# Refining an antibody against a HicA toxin, change by change

The starting design is an antibody Fv that sits against a HicA family toxin from Leuconostoc mesenteroides, part of a type II toxin-antitoxin system. Its heavy chain meets the toxin's strands and a neighboring helix, while its light chain lies mostly against loops. All structures and outcomes here come from a computational model, so they are plausible but untested.

Target: MSKFEKKVAKMRNNPQGWGIDDLRPVFERYGFVEGPANPGSHVSFSHPKLEKINTIPVHKPIKPVYVKQLIDQIDYLEENKLCVI

Starting design: VH: EVQLQESGPSLVKPSQTLSLTCSVTGDVEYVNSVSWIRKFPGNKLEYMGYIFDDGDIDYHPSLKSRISITRDTSKNQHYLQLSSVTTEDTATYYCANFDLQYWGEGTLVTVSA VL: DIVLTQSPATLSVTPGDSVSLSCRASQSISKFLHWYQQKSHESPRLLIKYASNLLSGIPSRFSGSGSGTDFTLSINSVETEDFGMYFCQQVQSLPYTFGGGTKLEIK

Folding the sequences together gives this model.
Amino acid sequence: MSKFEKKVAKMRNNPQGWGIDDLRPVFERYGFVEGPANPGSHVSFSHPKLEKINTIPVHKPIKPVYVKQLIDQIDYLEENKLCVI
Amino acid sequence: EVQLQESGPSLVKPSQTLSLTCSVTGDVEYVNSVSWIRKFPGNKLEYMGYIFDDGDIDYHPSLKSRISITRDTSKNQHYLQLSSVTTEDTATYYCANFDLQYWGEGTLVTVSA
Amino acid sequence: DIVLTQSPATLSVTPGDSVSLSCRASQSISKFLHWYQQKSHESPRLLIKYASNLLSGIPSRFSGSGSGTDFTLSINSVETEDFGMYFCQQVQSLPYTFGGGTKLEIK
Repeated sequence: MSKFEKKVAKMRNNPQGWGIDDLRPVFERYGFVEGPANPGSHVSFSHPKLEKINTIPVHKPIKPVYVKQLIDQIDYLEENKLCVI
Repeated sequence: EVQLQESGPSLVKPSQTLSLTCSVTGDVEYVNSVSWIRKFPGNKLEYMGYIFDDGDIDYHPSLKSRISITRDTSKNQHYLQLSSVTTEDTATYYCANFDLQYWGEGTLVTVSA
Repeated sequence: DIVLTQSPATLSVTPGDSVSLSCRASQSISKFLHWYQQKSHESPRLLIKYASNLLSGIPSRFSGSGSGTDFTLSINSVETEDFGMYFCQQVQSLPYTFGGGTKLEIK
């Protein structure tokens, strides 16, 4: 089990207490592309195979709903073999 | 499924304040931030601004002196106020999620004496 | 503000024709451009995100390309339901801006 797979498993088990520096490497590992630098306190991630754009406030801790949405999208990508990388 | 619906007066007199409500229903967790957009006669679209679920707000610079975007999280409602309107503010007004994937039906607001 | 210039303003075609719609930005926006369709009496519908990523449920006859300043929306074999307005939008920087639109109409 890779470092990223272990991190995803931890996030799935407990979506609380994560920061953007925890989420960004996970987004990138699973093929998401970060949007343009925004002047506000949020960041966007999008996957070419998914319709949703994830715009997330970067204030720590990240609200659990955003962590859960990331995990659900990763699970969908893996179940359907849609990983870009 | 998520639904957004604009409501408010369809006619506003010049110099008054235009006030609209965006009501979010259904899977409200998919609409955690709201953008306001308007479409002028002649099909020109203008991004007016947003409010994010952490209270972050931004306004189009040309509207900044007259616009207010607010929310009531307990009601899943978002509000647009545009003060000192003129006939040039006549448009169809939309609310949408921040990423403009889910749009309301739009409401035509006419500014006329 | 980043200005988006769409051309042509109107495109008259017969169903079955293939068409390309242009959107040009006043400065580089990388690939941070979205395409919308708006039919009469409807709200805008997001077709393509980030220049080339087709949303789920959008027919595969739609495609997008480009980066930097020059972007194209292509429709292969236009169908009668495709007539309406098409808008590009940049999401590189605030304030987000839209192009003036291209009207796709029946010849």

Numbering runs sequentially along each chain. Heavy-chain Phe52 rests against target Thr55 and Pro57, flanked by Asp53, which forms a salt bridge with target Lys63, and Asp54, which hydrogen-bonds to target His59. Light-chain Lys49 hydrogen-bonds to target Ser46 and the loop after it. Each design is built on, and compared with, the current lead, initially this starting design.

## 1. What does light-chain V91I do?

Prediction: affinity increases, and this becomes the current lead. In CDR-L3, valine and the larger isoleucine both only graze target Pro36, so local contacts do not explain the gain. Elsewhere, heavy-chain Gln101 gains contact with target Ile53.

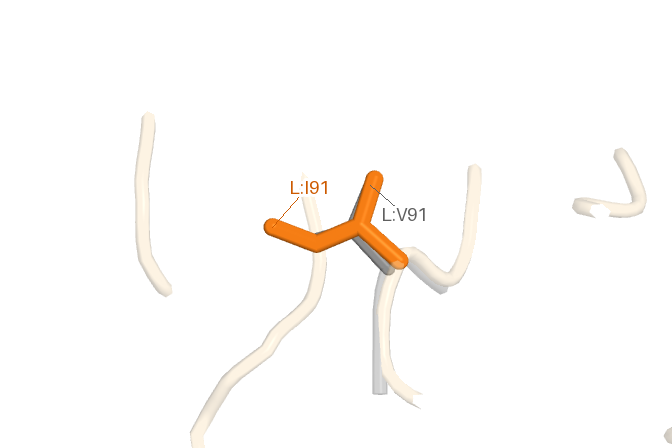
Light-chain V91I, old side chain gray and new orange, with no target residue (blue in other close-ups) near enough to draw. The close-ups each come from a single predicted structure, whose polar contacts are dashed; the text counts only contacts that most of the models share.

## 2. How do heavy-chain F52W and F98W fare together?

Prediction: affinity decreases sharply, and both are dropped. Phe52 in CDR-H2 touches target His42, Thr55 and Pro57, and Phe98 in CDR-H3 touches Thr55. With two tryptophans, the model cannot place the antibody reliably. The bigger rings may crowd the strands, though either could be responsible.

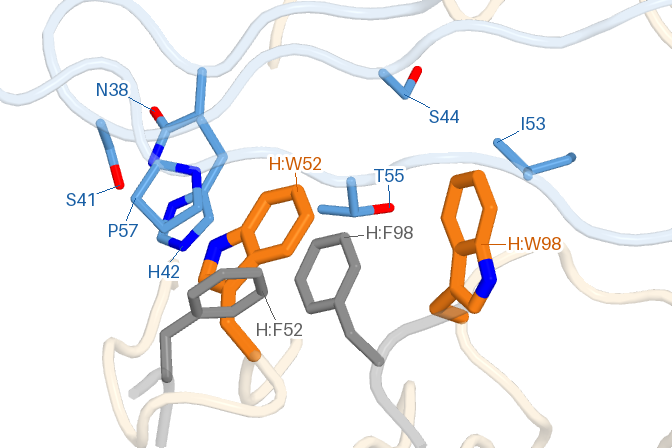
Heavy-chain F52W and F98W with target His42, Thr55 and Pro57.

## 3. What about light-chain F32I and K49L?

Prediction: a large decrease in affinity leaves the current lead in place. In CDR-L1, Ile32 keeps target Pro36 but loses Gly35. At framework position 49, leucine still touches target Ile53 but cannot reproduce lysine's hydrogen bonds to Ser46 and the backbone of His47, Leu50 and Glu51. Losing that network is a plausible cause, though the changes are not tested separately.

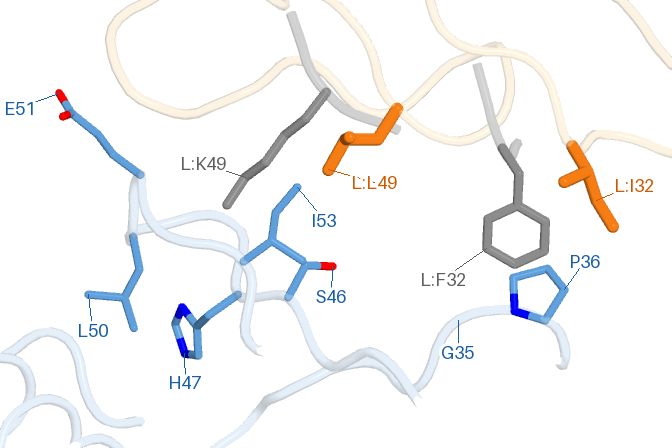
Light-chain F32I and K49L with target Gly35, Pro36, Ser46, His47, Leu50, Glu51 and Ile53.

## 4. What follows from heavy-chain F52L with light-chain I91N?

Prediction: affinity decreases steeply, so neither is kept. Leucine removes the ring lying against target His42, Thr55 and Pro57, while asparagine puts a polar group near target Pro36. No dependable binding arrangement emerges, so there are no new contacts to interpret.

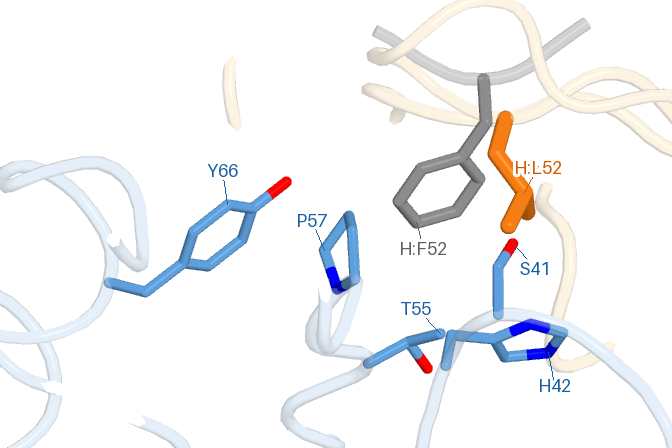
Heavy-chain F52L with target His42, Thr55 and Pro57.

## 5. What happens with heavy-chain Q101P?

Prediction: affinity increases, giving a new lead. Gln101 in CDR-H3 touches target Lys52 and Ile53 and hydrogen-bonds to the backbone of Glu51 and Ile53, whereas proline makes no lasting contact here. However, heavy-chain Asp99 gains hydrogen bonds to the backbone of target Ile53 and Thr55, and heavy-chain Asp54 gains one to target His42. Proline restricts backbone motion and may hold the loop in a shape that suits the target strand.

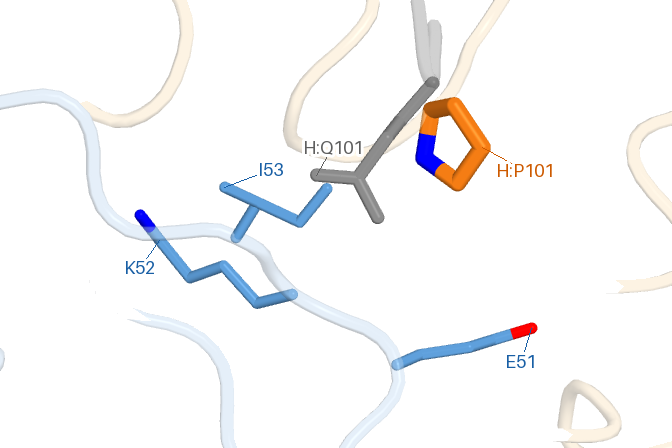
Heavy-chain Q101P with target Glu51, Lys52 and Ile53.

## 6. How does heavy-chain N32Y compare?

Prediction: affinity decreases greatly, and Asn32 stays. This CDR-H1 asparagine hydrogen-bonds to the backbone of target Thr55 and touches Tyr66. Tyrosine reaches along the target helix to Val65, Tyr66 and Gln69, hydrogen-bonding to the last, but gives up the strand. The compact backbone bond appears more valuable than broader helix contact.

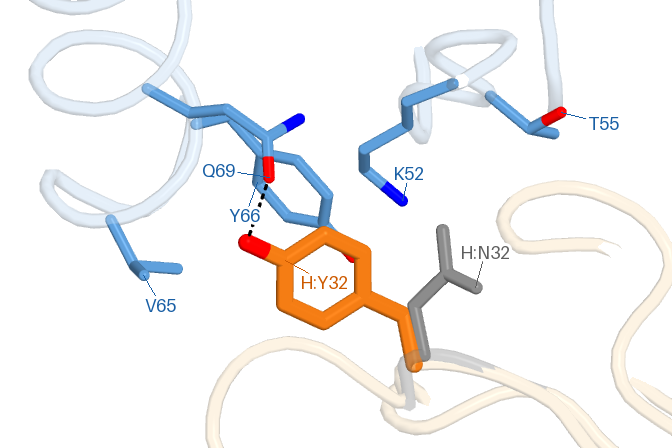
Heavy-chain N32Y with target Thr55, Val65, Tyr66 and Gln69.

## 7. What is the effect of heavy-chain D53L?

Prediction: affinity decreases by a wide margin, and the change is discarded. Asp53 in CDR-H2 hydrogen-bonds to target Tyr66. Leucine touches Val65 instead, and heavy-chain Phe52 slips off target Pro57. A small acid probably suits this spot, between a tyrosine hydroxyl and target Lys63, better than a hydrocarbon does.

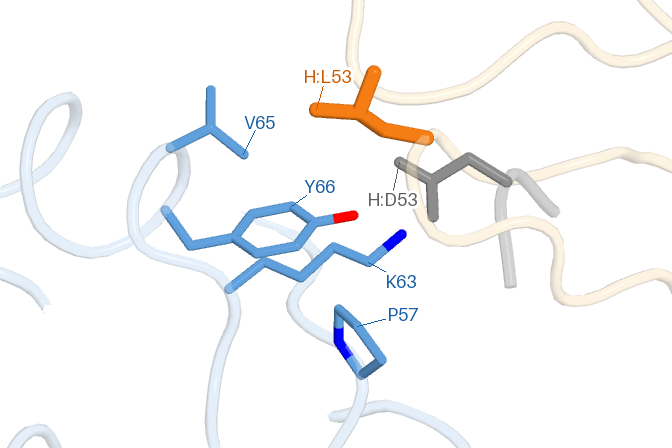
Heavy-chain D53L with target Pro57, Lys63, Val65 and Tyr66.

## 8. And heavy-chain D53R with light-chain Y50H?

Prediction: the pair brings a large affinity decrease and is set aside. Arginine lies against target Val65 and Tyr66 without aspartate's hydrogen bond, bringing positive charge near Lys63. In CDR-L2, histidine replaces tyrosine's packing against target Ser46 with a hydrogen bond. The result echoes D53L, but Y50H may contribute.

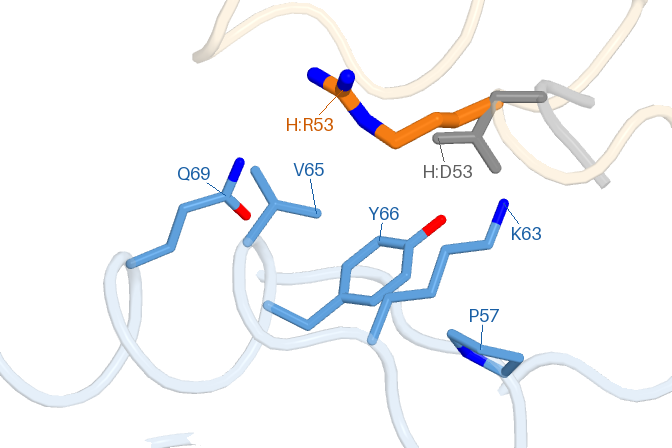
Heavy-chain D53R with target Lys63, Val65 and Tyr66.

## 9. Where does light-chain L55F take the design?

Prediction: affinity is essentially unchanged, and the current lead stands. Leucine and phenylalanine both rest against target Glu51 from CDR-L2. Extra hydrophobic bulk seems to offer little beside this charged loop residue.

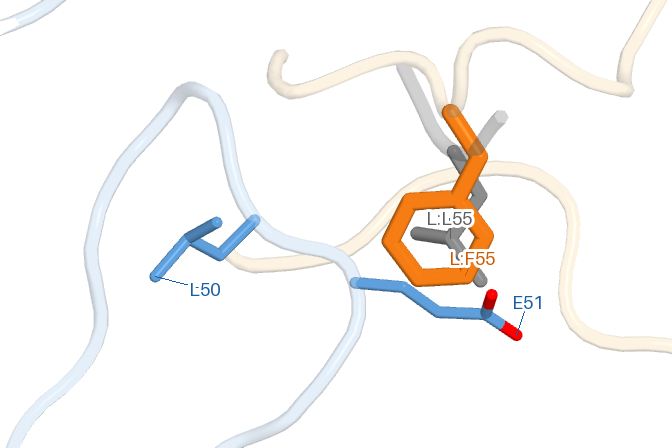
Light-chain L55F with target Leu50 and Glu51.

## 10. What do heavy-chain S33Q and light-chain N53D do?

Prediction: affinity increases, and both carry forward into the current lead. Neither serine nor glutamine at CDR-H1 position 33 holds a target contact, and CDR-L2 Asp53 touches target Pro48 just as asparagine does. Nearby, light-chain Lys49 gains contact with target Glu51, and light-chain Tyr50 with target Gly35. The benefit may be indirect and cannot be assigned to either change.

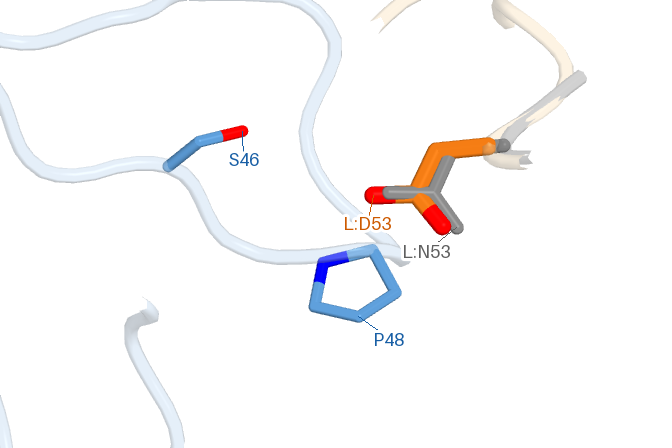
Light-chain N53D with target Ser46 and Pro48.

## 11. What comes of heavy-chain F98H?

Prediction: affinity decreases, so Phe98 remains. Both rings only brush target Ile53, but heavy-chain Asp54 loses packing against target His59, and light-chain Tyr50 loses target Gly35. Phenylalanine may support the surrounding loops better than the smaller, more polar histidine.

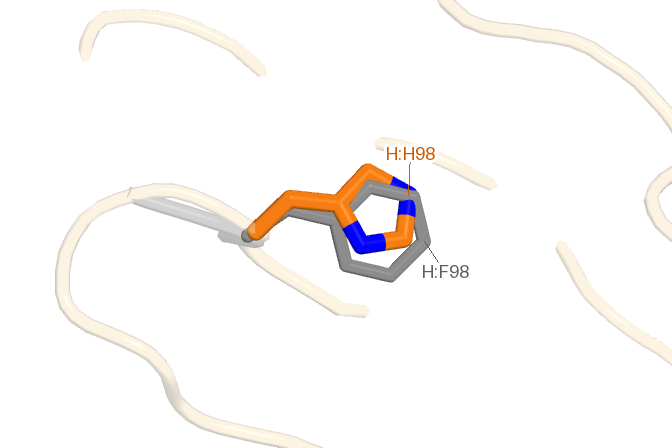
Heavy-chain F98H, with no target residue near enough to draw.

## 12. How does heavy-chain F52V fare?

Prediction: a decrease in affinity keeps the current lead ahead. Of phenylalanine's three target partners, valine retains His42 and loses Thr55 and Pro57. Heavy-chain Asp54 also loses its hydrogen bond to target His42. Valine looks too short to span this patch.

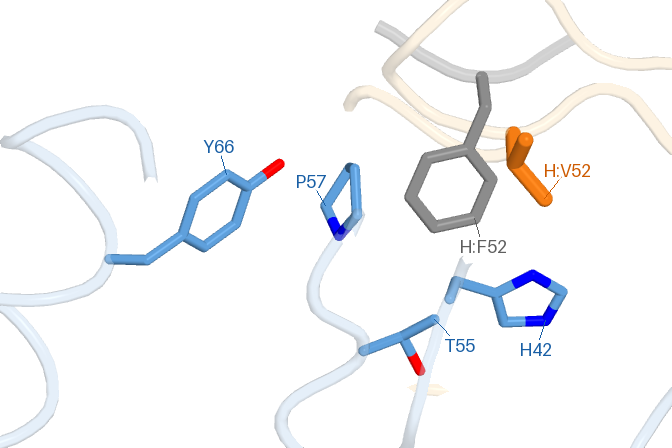
Heavy-chain F52V with target His42, Thr55 and Pro57.

## 13. What about light-chain I91L?

Prediction: affinity holds about level, and Ile91 stays. Isoleucine by now sits against target Pro36, which leucine only skims. These equally sized hydrophobic residues appear roughly interchangeable here.

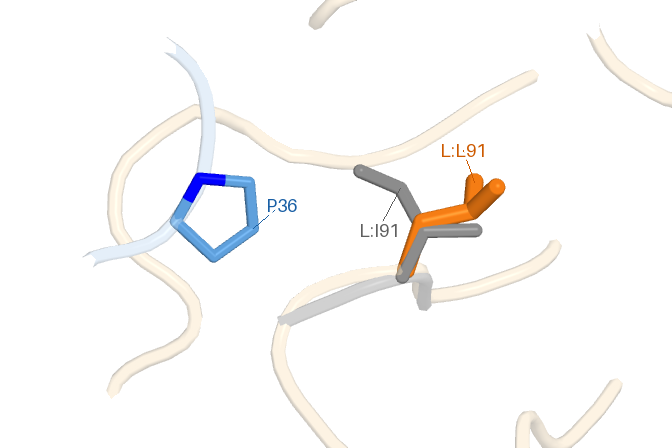
Light-chain I91L with target Pro36.

## 14. What happens with heavy-chain F52I?

Prediction: affinity decreases, and the change is not kept. Isoleucine reaches target His42 and Pro57 but misses Thr55, and the bond from heavy-chain Asp54 to target His42 disappears again. Taken with valine, this suggests that a flat ring covers the patch better than a branched side chain.

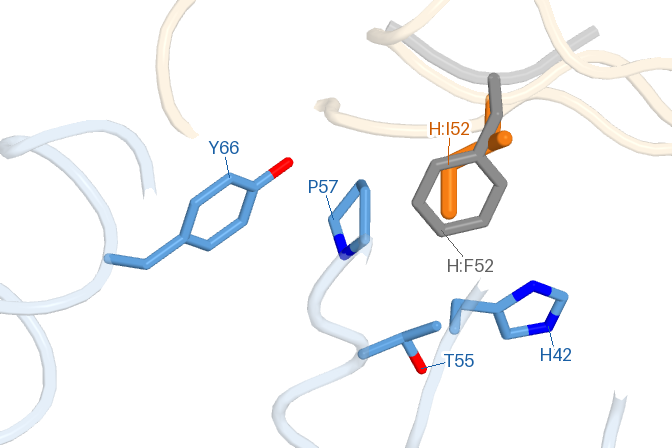
Heavy-chain F52I with target His42, Thr55 and Pro57.

## 15. How do heavy-chain D56S and L100I compare?

Prediction: affinity stays much the same, as does the current lead. In CDR-H2, Ser56 hydrogen-bonds to target His42, which aspartate simply touches, while heavy-chain Asp54 loses its own bond to that histidine. The two effects may cancel. In CDR-H3, either residue at position 100 only grazes target Glu51 and Lys52.

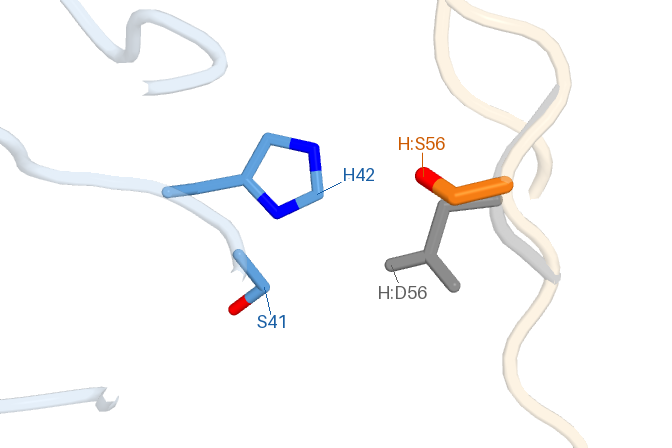
Heavy-chain D56S with target Ser41 and His42.

## 16. What does light-chain L55A do?

Prediction: affinity barely moves, and Leu55 is retained. Alanine loses contact with target Glu51, which neighboring light-chain Ser56 picks up. Since phenylalanine is also tolerated, size seems to matter little here.

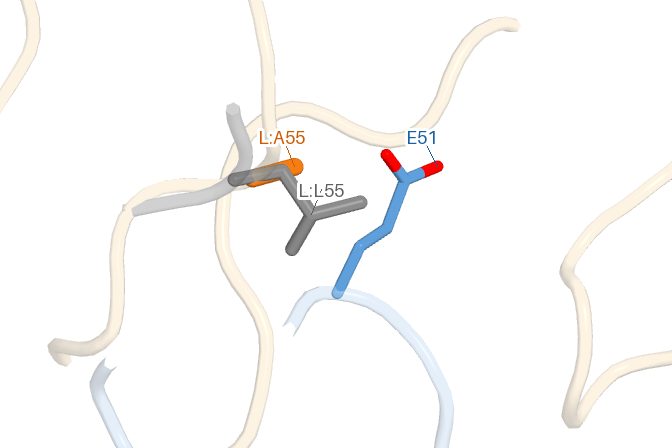
Light-chain L55A with target Glu51.

## The final design

The best is design 10, carrying heavy-chain S33Q and Q101P with light-chain N53D and V91I. Its predicted affinity is far above the start's, and its interface is modelled with confidence.

Final design: VH: EVQLQESGPSLVKPSQTLSLTCSVTGDVEYVNQVSWIRKFPGNKLEYMGYIFDDGDIDYHPSLKSRISITRDTSKNQHYLQLSSVTTEDTATYYCANFDLPYWGEGTLVTVSA VL: DIVLTQSPATLSVTPGDSVSLSCRASQSISKFLHWYQQKSHESPRLLIKYASDLLSGIPSRFSGSGSGTDFTLSINSVETEDFGMYFCQQIQSLPYTFGGGTKLEIK

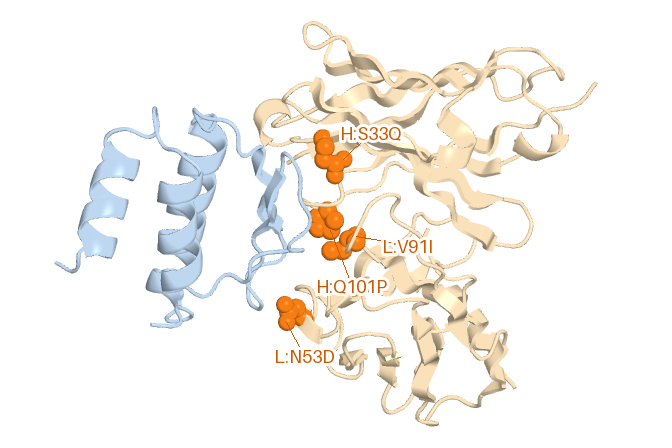
The final complex, target pale blue and binder pale orange, with side chains that differ from the start as orange spheres.

## What this target wants

The predictions favor heavy-chain Phe52 across target His42, Thr55 and Pro57, with compact polar residues around it: Asn32 bonding to the target's Thr55 backbone, Asp53 beside target Lys63 and Tyr66, and Asp54 bonding to target His42 and His59. In CDR-H3, they favor Asp99 along the target strand at Ile53 and Thr55, with Phe98 and Pro101 apparently in support.

On the light chain, they favor isoleucine or leucine at 91 beside target Pro36, while position 55 is permissive. Light-chain Lys49 and Phe32, which hold the target's loops, look worth keeping, and light-chain Asp53 with heavy-chain Gln33 looks helpful, though each pair is tested only together.

The predictions argue against branched side chains at heavy-chain 52, histidine at 98, tryptophans at both, and trading the hydrogen bonds of heavy-chain Asn32 or Asp53 for bulkier contact with the target helix.